This site, on a Panacea domain-containing protein from Bacillota, mixes aromatic and aliphatic side chains with many charged ones. A minibinder has to cover the greasy patches without stranding polar groups away from water, and cope with both basic and acidic neighbors.

Target sequence: MDEKVGAVTAKMSVMDVAKYFLSKSRPGTKWAVTHLKLQKLVYYAQAWYLALHHELLFDERLEAWAHGPVSPVVYRNYRSYGYREIPPCEDDIDVCDEVKAVLDAVWEVYGHRSARWLEQKTHMERPWKQAREGIPSGRRSRAVIDTSLMEQYYSSLLKSS

Starting binder: MSELDEQELYDRVAELFGGSDDDDDDDGENTPESPQRATRRFIEVAKKLYKERYGPNYPKFFQ

Predicted structure:
Amino acid sequence: MDEKVGAVTAKMSVMDVAKYFLSKSRPGTKWAVTHLKLQKLVYYAQAWYLALHHELLFDERLEAWAHGPVSPVVYRNYRSYGYREIPPCEDDIDVCDEVKAVLDAVWEVYGHRSARWLEQKTHMERPWKQAREGIPSGRRSRAVIDTSLMEQYYSSLLKSS
Amino acid sequence: MSELDEQELYDRVAELFGGSDDDDDDDGENTPESPQRATRRFIEVAKKLYKERYGPNYPKFFQ
């Protein structure tokens, strides 16, 4: 009985994505992960997975908060850390090769940047800006970031590079 | 407590501590085009990692 290799769904929970990045963190260095930074890493994981694979990495929604995209699930699990560095996750997170390549690239490019640098980058990009349309700067909002627009926008960046 | 009240704590942390990291060691140009430069680096890194995992026949979306 031969079974052909089919497409592998790479779906993860948003918490497994967060834990993966925490497993790579190095406290006390620029590779430390605070809650603020974690939210941006999770956002870029979904953004680039959508651009490269045309599928959602995770189903949980992202919201356009004043200081950048936020997963409410990740927020609720890590809000108690406030400004503090989150300890590295010691769990082995099982991640298939296609997902791992995307997450490792996100980590290498963004993981050493400050939360503010990442926030400013998301503020310049269409998916966050569209979700904030009509909302005064700094005003709190739960507007959902459109994943179809995420896919469109970040795919367009791949083509122009 | 409302979900908007939850945002207040997050926003205060971001305002007070979000810029505490020093980003000076990654700025390769005086006026970086942040989206394009980061995108170019992302693509280069992703290609390298895919080639390491799959060899010369890595997935075609990079071809």
């Amino acid at each position: 009985m031969d079974e052909k290799v089919g497409a592998v769904t790479a779906k993860m929970s948003v918490m497994d994505v967060a834990k993966y990045f925490l497993s790579k963190s190095r406290p006390g260095t620029k590779w430390a992960v605070t809650h603020l930074k974690l939210q941006k890493l999770v956002y870029y994981a979904q953004a680039w997975y959508l651009a490269l694979h045309h599928e959602l990495l995770f189903d949980e929604r992202l919201e356009a908060w004043a200081h950048g995209p936020v997963s409410p699930v990740v927020y609720r699990n890590y809000r108690s850390y406030g400004y503090r560095e989150i300890p590295p996750c010691e769990d082995d997170i099982d991640v298939c090769d296609e997902v791992k390549a995307v997450l490792d690239a996100v980590w290498e490019v963004y993981g050493h940047r400050s939360a503010r640098w990442l926030e400013q980058k998301t503020h310049m990009e269409r998916p966050w800006k569209q979700a904030r349309e009509g909302i005064p700067s700094g005003r709190r909002s739960r507007a959902v970031i459109d994943t179809s627009l995420m896919e469109q926008y970040y795919s367009s960046l791949l083509k122009s590079s | 407590m409302s979900e908007l009240d939850e945002q207040e704590l997050y926003d205060r942390v971001a305002e007070l501590f979000g810029g505490s990291d020093d980003d000076d060691d990654d700025d390769g140009e005086n006026t970086p085009e942040s989206p394009q430069r980061a995108t170019r680096r992302f693509i280069e890194v992703a290609k390298k990692l895919y080639k390491e995992r799959y060899g010369p026949n890595y997935p075609k979306f990079f071809q």

The 63-residue binder meets the target mainly through two helices joined by an acidic loop. Each round makes substitutions in the template, the best binder so far. All structures and binding effects here are computed predictions, with no experimental measurements behind them.

## Round 1

A14D+D25S+Y50L changes Ala14 (helix 1), packed on target Leu36 and His67; loop Asp25, paired with target Lys30; and Tyr50 (helix 2), touching target His53 and Ala101. The set is computed to be strongly unfavorable and is dropped. No reliable pose emerges. Burying a carboxylate against Leu36 could be costly, but that substitution is not isolated.

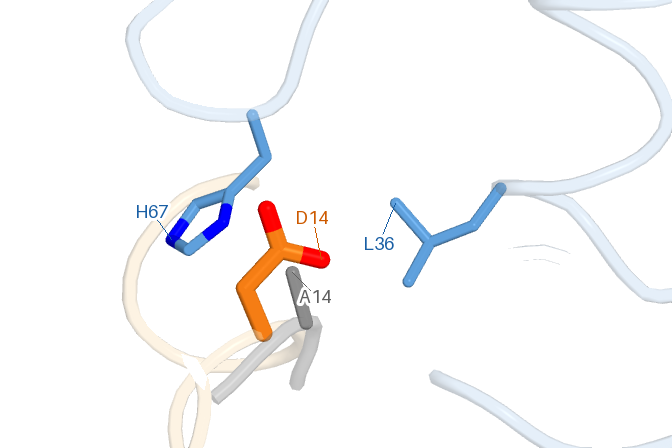
A14D near target Leu36 and His67, with the old side chain gray, the new one orange and target residues blue. Each close-up shows one of several predicted models, with close polar atoms joined by dashes; the text follows the consensus of the predictions, so the two can differ.

## Round 2

In F17Y+G18D+G19S, Phe17 starts against target Tyr83, while loop Gly18 makes a backbone hydrogen bond with target Arg116 and Gly19 grazes it. The predicted effect is neutral, so the template stays. Tyr17 only brushes target Leu36, and Ser19 has no lasting partner. Asp18 packs on Arg116 but sits near target Glu119, so attraction and repulsion may cancel.

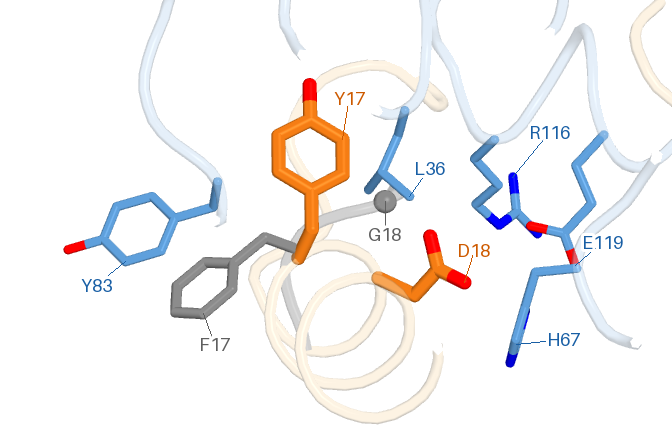
G18D and F17Y with target Leu36, His67, Tyr83, Arg116 and Glu119.

## Round 3

E6D+D26Y+P35F involves Glu6 (helix 1), bound to target Tyr75 and Arg79; loop Asp26, grazing target Arg113; and Pro35 (helix 2), on target Met124. This is computed to be strongly favorable and becomes the template.

Asp6 keeps the same contacts, and Tyr26 merely brushes target His112. Phe35 spreads across target Trp117, Gln120, Lys121 and Met124, while binder residues 30, 32 and 34 gain contacts nearby. A ring covering more nonpolar surface than proline could is the likeliest explanation, though it is never tested alone.

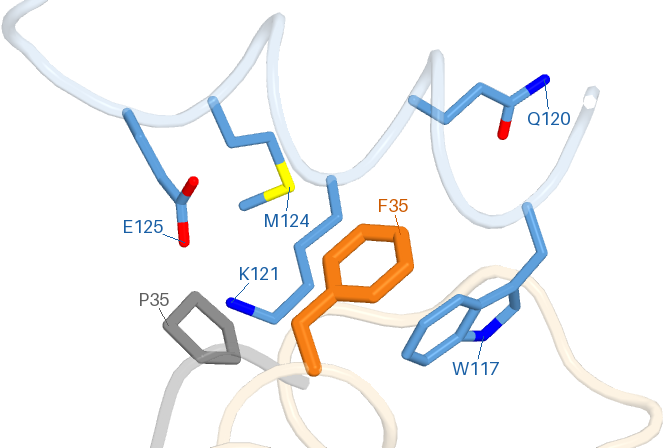
P35F with target Trp117, Gln120, Lys121, Met124 and Glu125.

## Round 4

R53K replaces a helix 2 arginine that packs on target Asp97, Lys100 and Ala101 and pairs with Asp104. It is predicted to be harmless, but is not kept. Lys53 forms a salt bridge with Asp97 instead, suggesting that either cation can find an acidic partner.

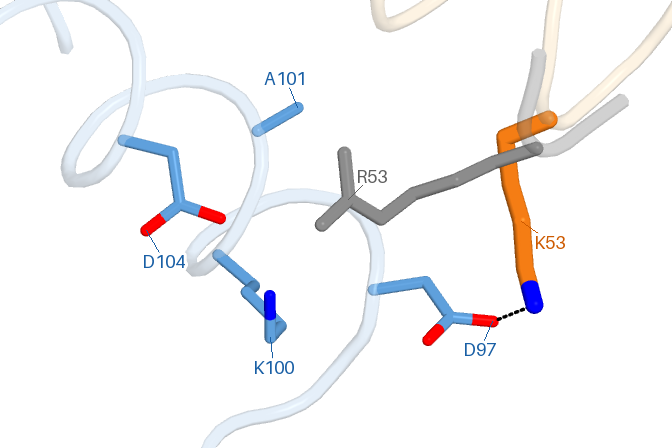
R53K with target Asp97, Lys100, Ala101 and Asp104.

## Round 5

E15S+Y54K+F62V alters Glu15, on target His67; Tyr54, grazing target Asp97 and Glu98; and Phe62 (helix 3), on target Leu52. Predicted binding hardly moves, and the template stands. Ser15 hydrogen-bonds to His67 and, through its backbone, target Arg116, perhaps offsetting the contacts lost at Lys54 and Val62.

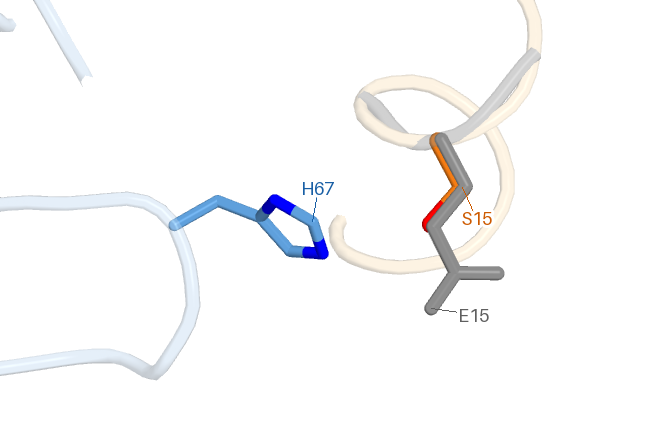
E15S beside target His67.

## Round 6

I43N changes a helix 2 isoleucine resting on target Leu158. It is predicted to be harmful and is discarded. Asn43 still touches Leu158 and adds a hydrogen bond to target Ser161. That bond probably cannot repay the cost of putting an amide against leucine, since the amide already bonds well with water.

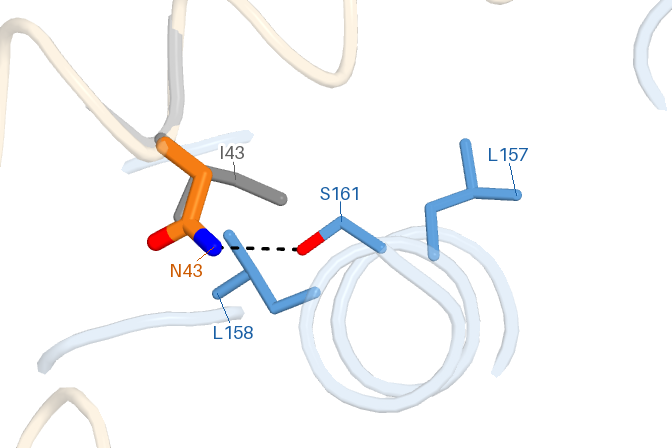
I43N with target Leu157, Leu158 and Ser161.

## Round 7

F17Y alone adds a hydroxyl to the ring lying on target Tyr83. The computed outcome is neutral, leaving the template unchanged. Tyr17 packs on Tyr83 too, and the hydroxyl apparently adds nothing.

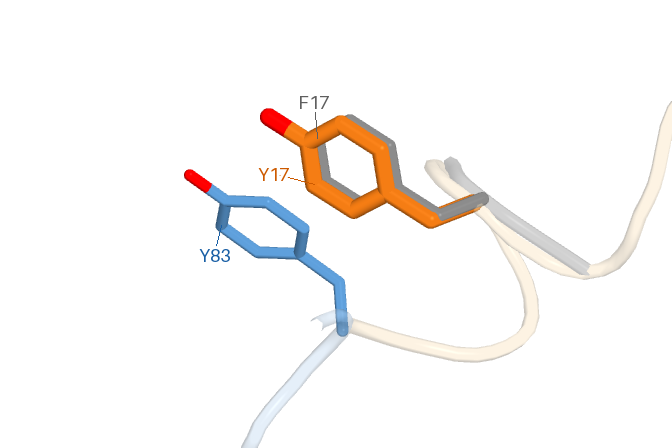
F17Y beside target Tyr83.

## Round 8

V13I enlarges a helix 1 valine touching target Leu36, Gly82 and Tyr83. This is predicted to be harmless and is not adopted. Ile13 meets the same partners, so the extra carbon seems to fit without burying much more surface.

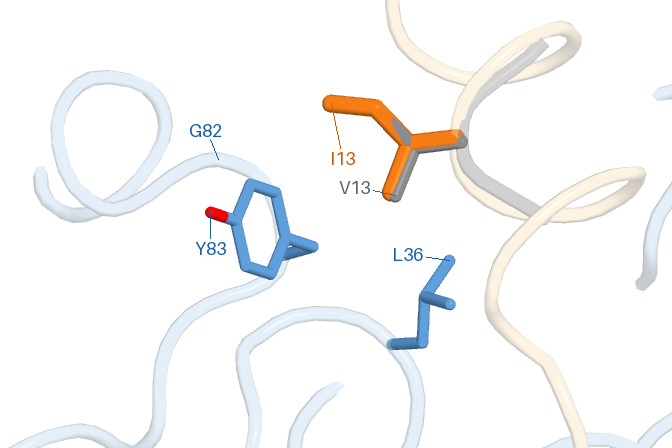
V13I with target Leu36, Gly82 and Tyr83.

## Round 9

Tyr50 packs on target His53, Ala101 and Val102 and hydrogen-bonds to His53 and the Glu98 backbone; Y50F removes its hydroxyl. Predicted binding holds steady, and the template is retained. Phe50 keeps the packing and adds target Leu52, implying that the hydrogen bonds are dispensable.

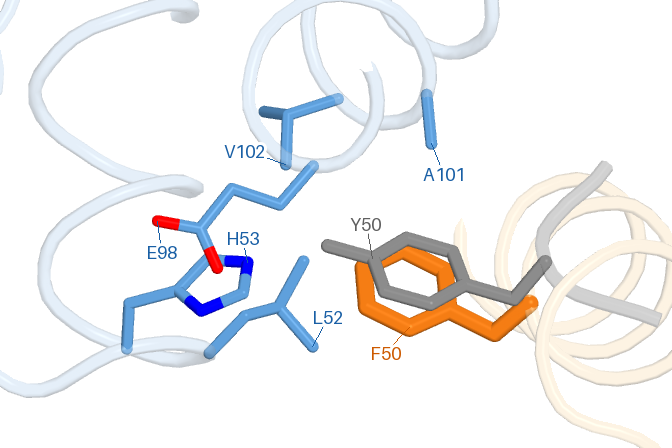
Y50F with target Leu52, His53, Glu98, Ala101 and Val102.

## Round 10

Y26P replaces the loop tyrosine that brushes target His112. The substitution is computed to be favorable and joins the template. Pro26 has no stable contact itself, but binder Asp21 now pairs with target Arg113 and hydrogen-bonds to Ser114, while Asp25 leaves target Lys30. Proline restricts the backbone, which plausibly steers the loop's acids toward Arg113.

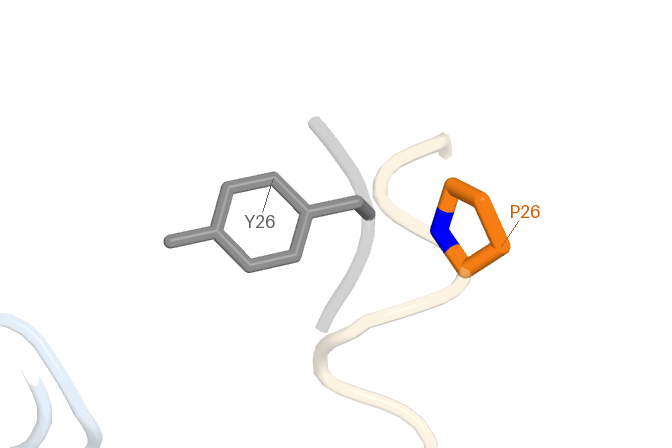
Y26P, with the old binder laid onto the new pose and no target residue close enough to draw.

## Round 11

D11N+A38L+R53E changes Asp11, on target His67; Ala38 (helix 2), on target Trp117; and Arg53, now paired with target Asp97. Together they are predicted to be very harmful and are rejected.

Asn11 keeps its contact. Leu38 reaches target Val109, Tyr110, Trp117 and Lys121, but binder Phe35 loses Trp117, which suggests crowding. Glu53 pairs with target Lys100 yet faces the like charges of Asp97 and Asp104. Either problem could be responsible.

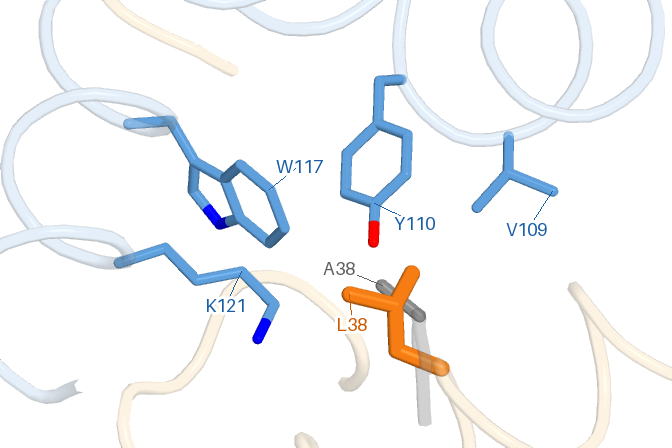
A38L with target Val109, Tyr110, Trp117 and Lys121.

## Round 12

Before Q7F+D27W+A38S, Gln7 (helix 1) packs on target Trp65 and Arg140 and hydrogen-bonds to the Ser141 backbone. Loop Asp27 grazes target Arg113 and Trp117, and Ala38 touches Trp117. The combination is computed to be unfavorable and is set aside. Phe7 packs more widely but cannot make the hydrogen bond, Trp27 finds no partner, and Ser38 brings a polar group to Trp117. Any of these may contribute.

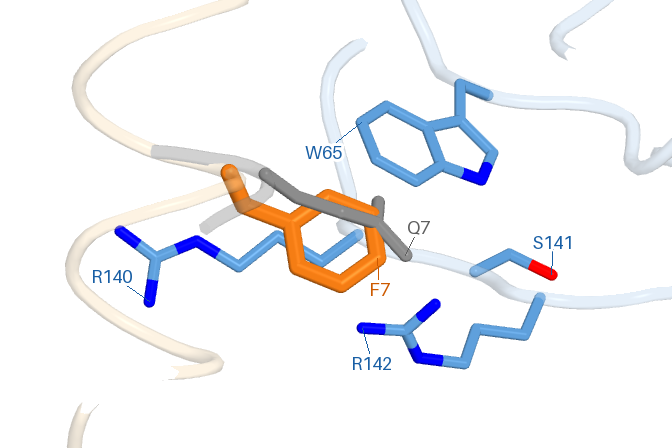
Q7F with target Trp65, Arg140, Ser141 and Arg142.

## Round 13

V13I returns on the current template, where Val13 touches target Leu36 and Tyr83. It is again predicted to be harmless, and valine stays. Ile13 also reaches target Gly82, apparently too small a gain to matter.

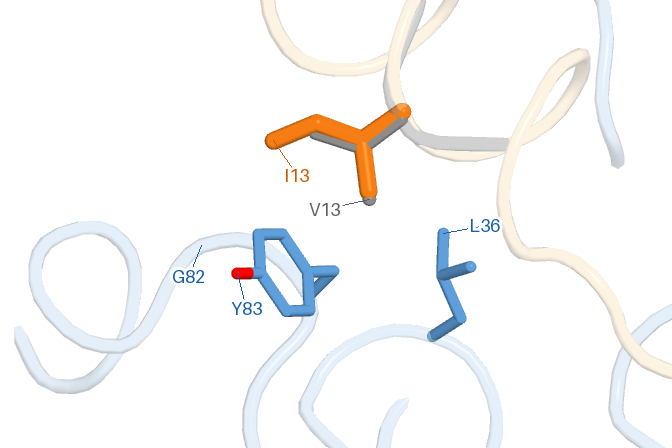
V13I with target Leu36, Gly82 and Tyr83.

## Round 14

E8Y+D25E+F42L alters Glu8, grazing target Arg140; Asp25, paired with target Arg113; and Phe42 (helix 2), nestled among target Trp48, Leu52, Ala105, Val106 and Val109. The computed result is unfavorable, so the template remains. Tyr8 and Glu25 keep their predecessors' contacts. Leu42 trades Leu52 for target Tyr110, and my inference is that it fills this hydrophobic pocket less well.

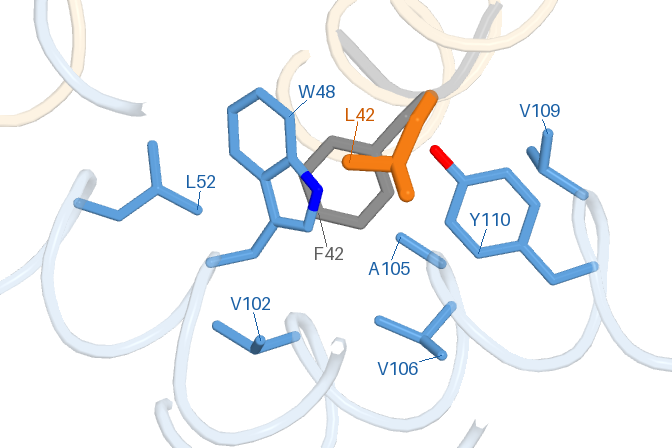
F42L with target Trp48, Leu52, Ala105, Val106, Val109 and Tyr110.

## Round 15

F17Y is tried on this template, with Phe17 still against target Tyr83. The prediction shows no real change, and it is not kept. Tyr17 preserves the contact, so either ring seems adequate.

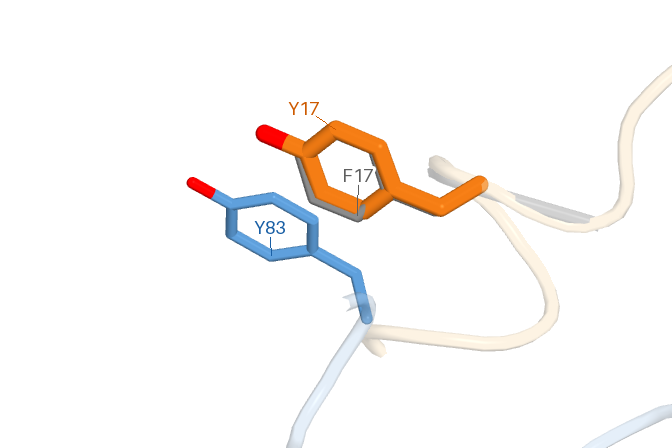
F17Y next to target Tyr83.

## Round 16

D24S removes a loop charge that has no consistent target partner. It is predicted to be harmless and is left out. Ser24 is equally unengaged, presumably facing solvent.

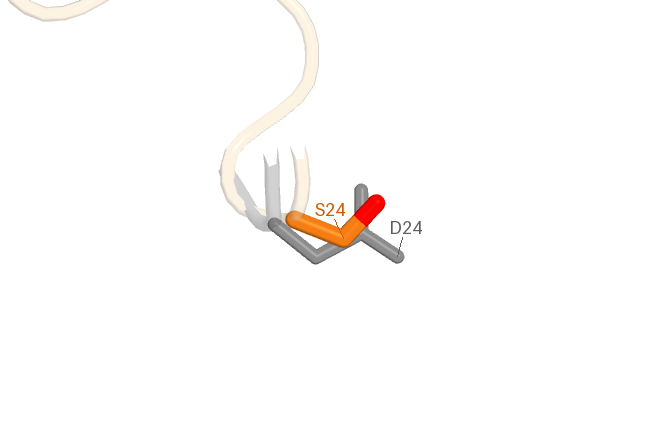
D24S, with no target residue near enough to draw.

## Round 17

D21N+Y50W+F62L changes Asp21, bound to target Arg113 and Ser114; Tyr50, on target His53, Ala101 and Val102; and Phe62, on target Leu52. This set is computed to be strongly unfavorable and is dropped.

Uncharged Asn21 loses the salt bridge and hydrogen bonds. Trp50 touches Leu52 and His53 but leaves Ala101 and Val102, perhaps because it is too bulky. Leu62 keeps its contact, making the other two the likelier causes.

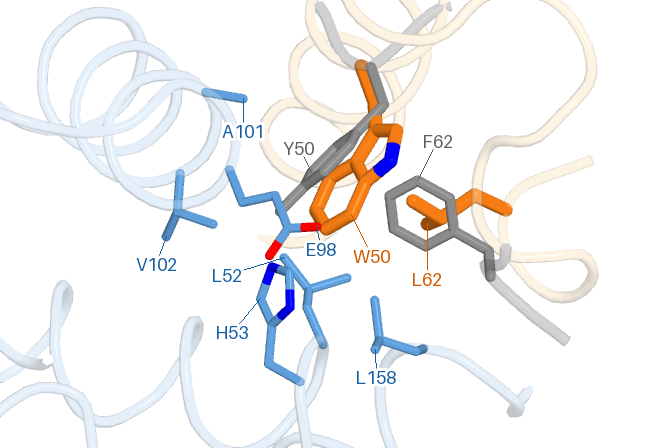
Y50W and F62L with target Leu52, His53, Ala101, Val102 and Leu158.

## Round 18

E8F+D27A+G28L replaces Glu8, which skims target Arg140, and loop Asp27 and Gly28, which skim target Arg113 and Trp117. The trio is predicted to be harmful and is not carried forward. Phe8 packs on Arg140, but Ala27 and Leu28 make no lasting contact, and binder Asp21 and Asp25 both lose Arg113. The loop may have changed shape.

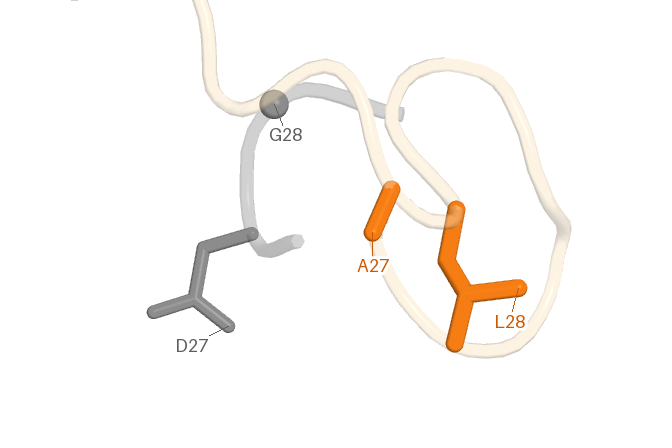
G28L and D27A, with the old binder laid onto the new pose and no target residue within drawing range.

## Round 19

D27G+P32K+F61K changes that same Asp27; Pro32 (helix 2), on target Met124; and Phe61 (helix 3), on target His53. The outcome is computed to be unfavorable, and the template is kept. Gly27 and Lys32 have no stable partners, and Lys61 just brushes target Leu52 and His54. Binder Asp21 loses Arg113, although Asp24 gains hydrogen bonds there. Both lost packing and a shifted loop could contribute.

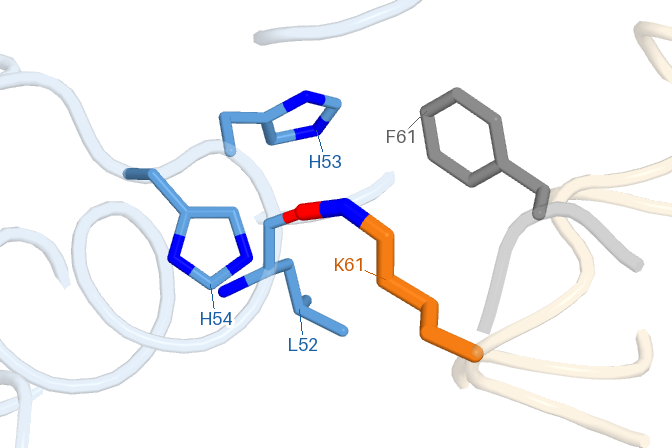
F61K with target Leu52, His53 and His54, the old binder laid onto the new pose.

## What this target wants

The best design comes from round 10 and differs from the start by E6D+D26P+P35F. It is computed to be far more favorable, with a confidently predicted interface.

Final binder: MSELDDQELYDRVAELFGGSDDDDDPDGENTPESFQRATRRFIEVAKKLYKERYGPNYPKFFQ

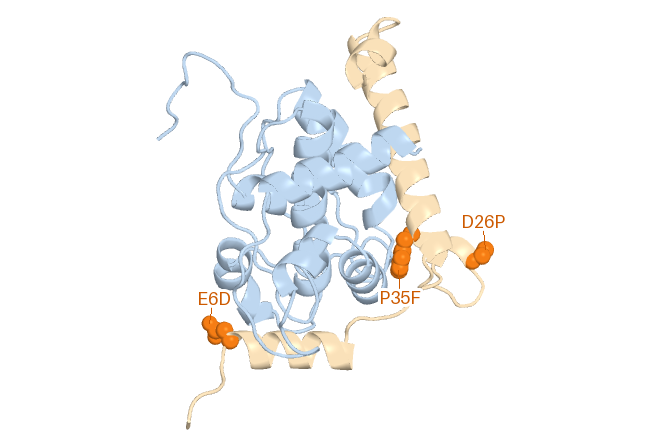
The final complex, with the target pale blue, the binder pale orange and side chains differing from the start as orange spheres.

On helix 2, the predictions favor nonpolar packing: Phe35 across target Trp117 to Met124, Phe42 in the pocket by target Trp48, Ile43 on target Leu158, and tyrosine or phenylalanine at 50. Small Ala38 and a cation at 53 appear to suit their surroundings.

On helix 1, Tyr10, never varied, packs widely and hydrogen-bonds to target Lys40. The modelled interface also uses an acid at 6 for target Arg79, Gln7 for the target Ser141 backbone, valine or isoleucine at 13, Ala14, and an aromatic ring at 17. In the loop, the predictions favor Pro26, with Asp21 and Asp25 facing target Arg113.

They argue against a polar amide at 43 and, less certainly because these substitutions come in groups, against acids at 14 or 53, leucine at 38 or 42, tryptophan at 50, and loop changes that pull Asp21 off target Arg113.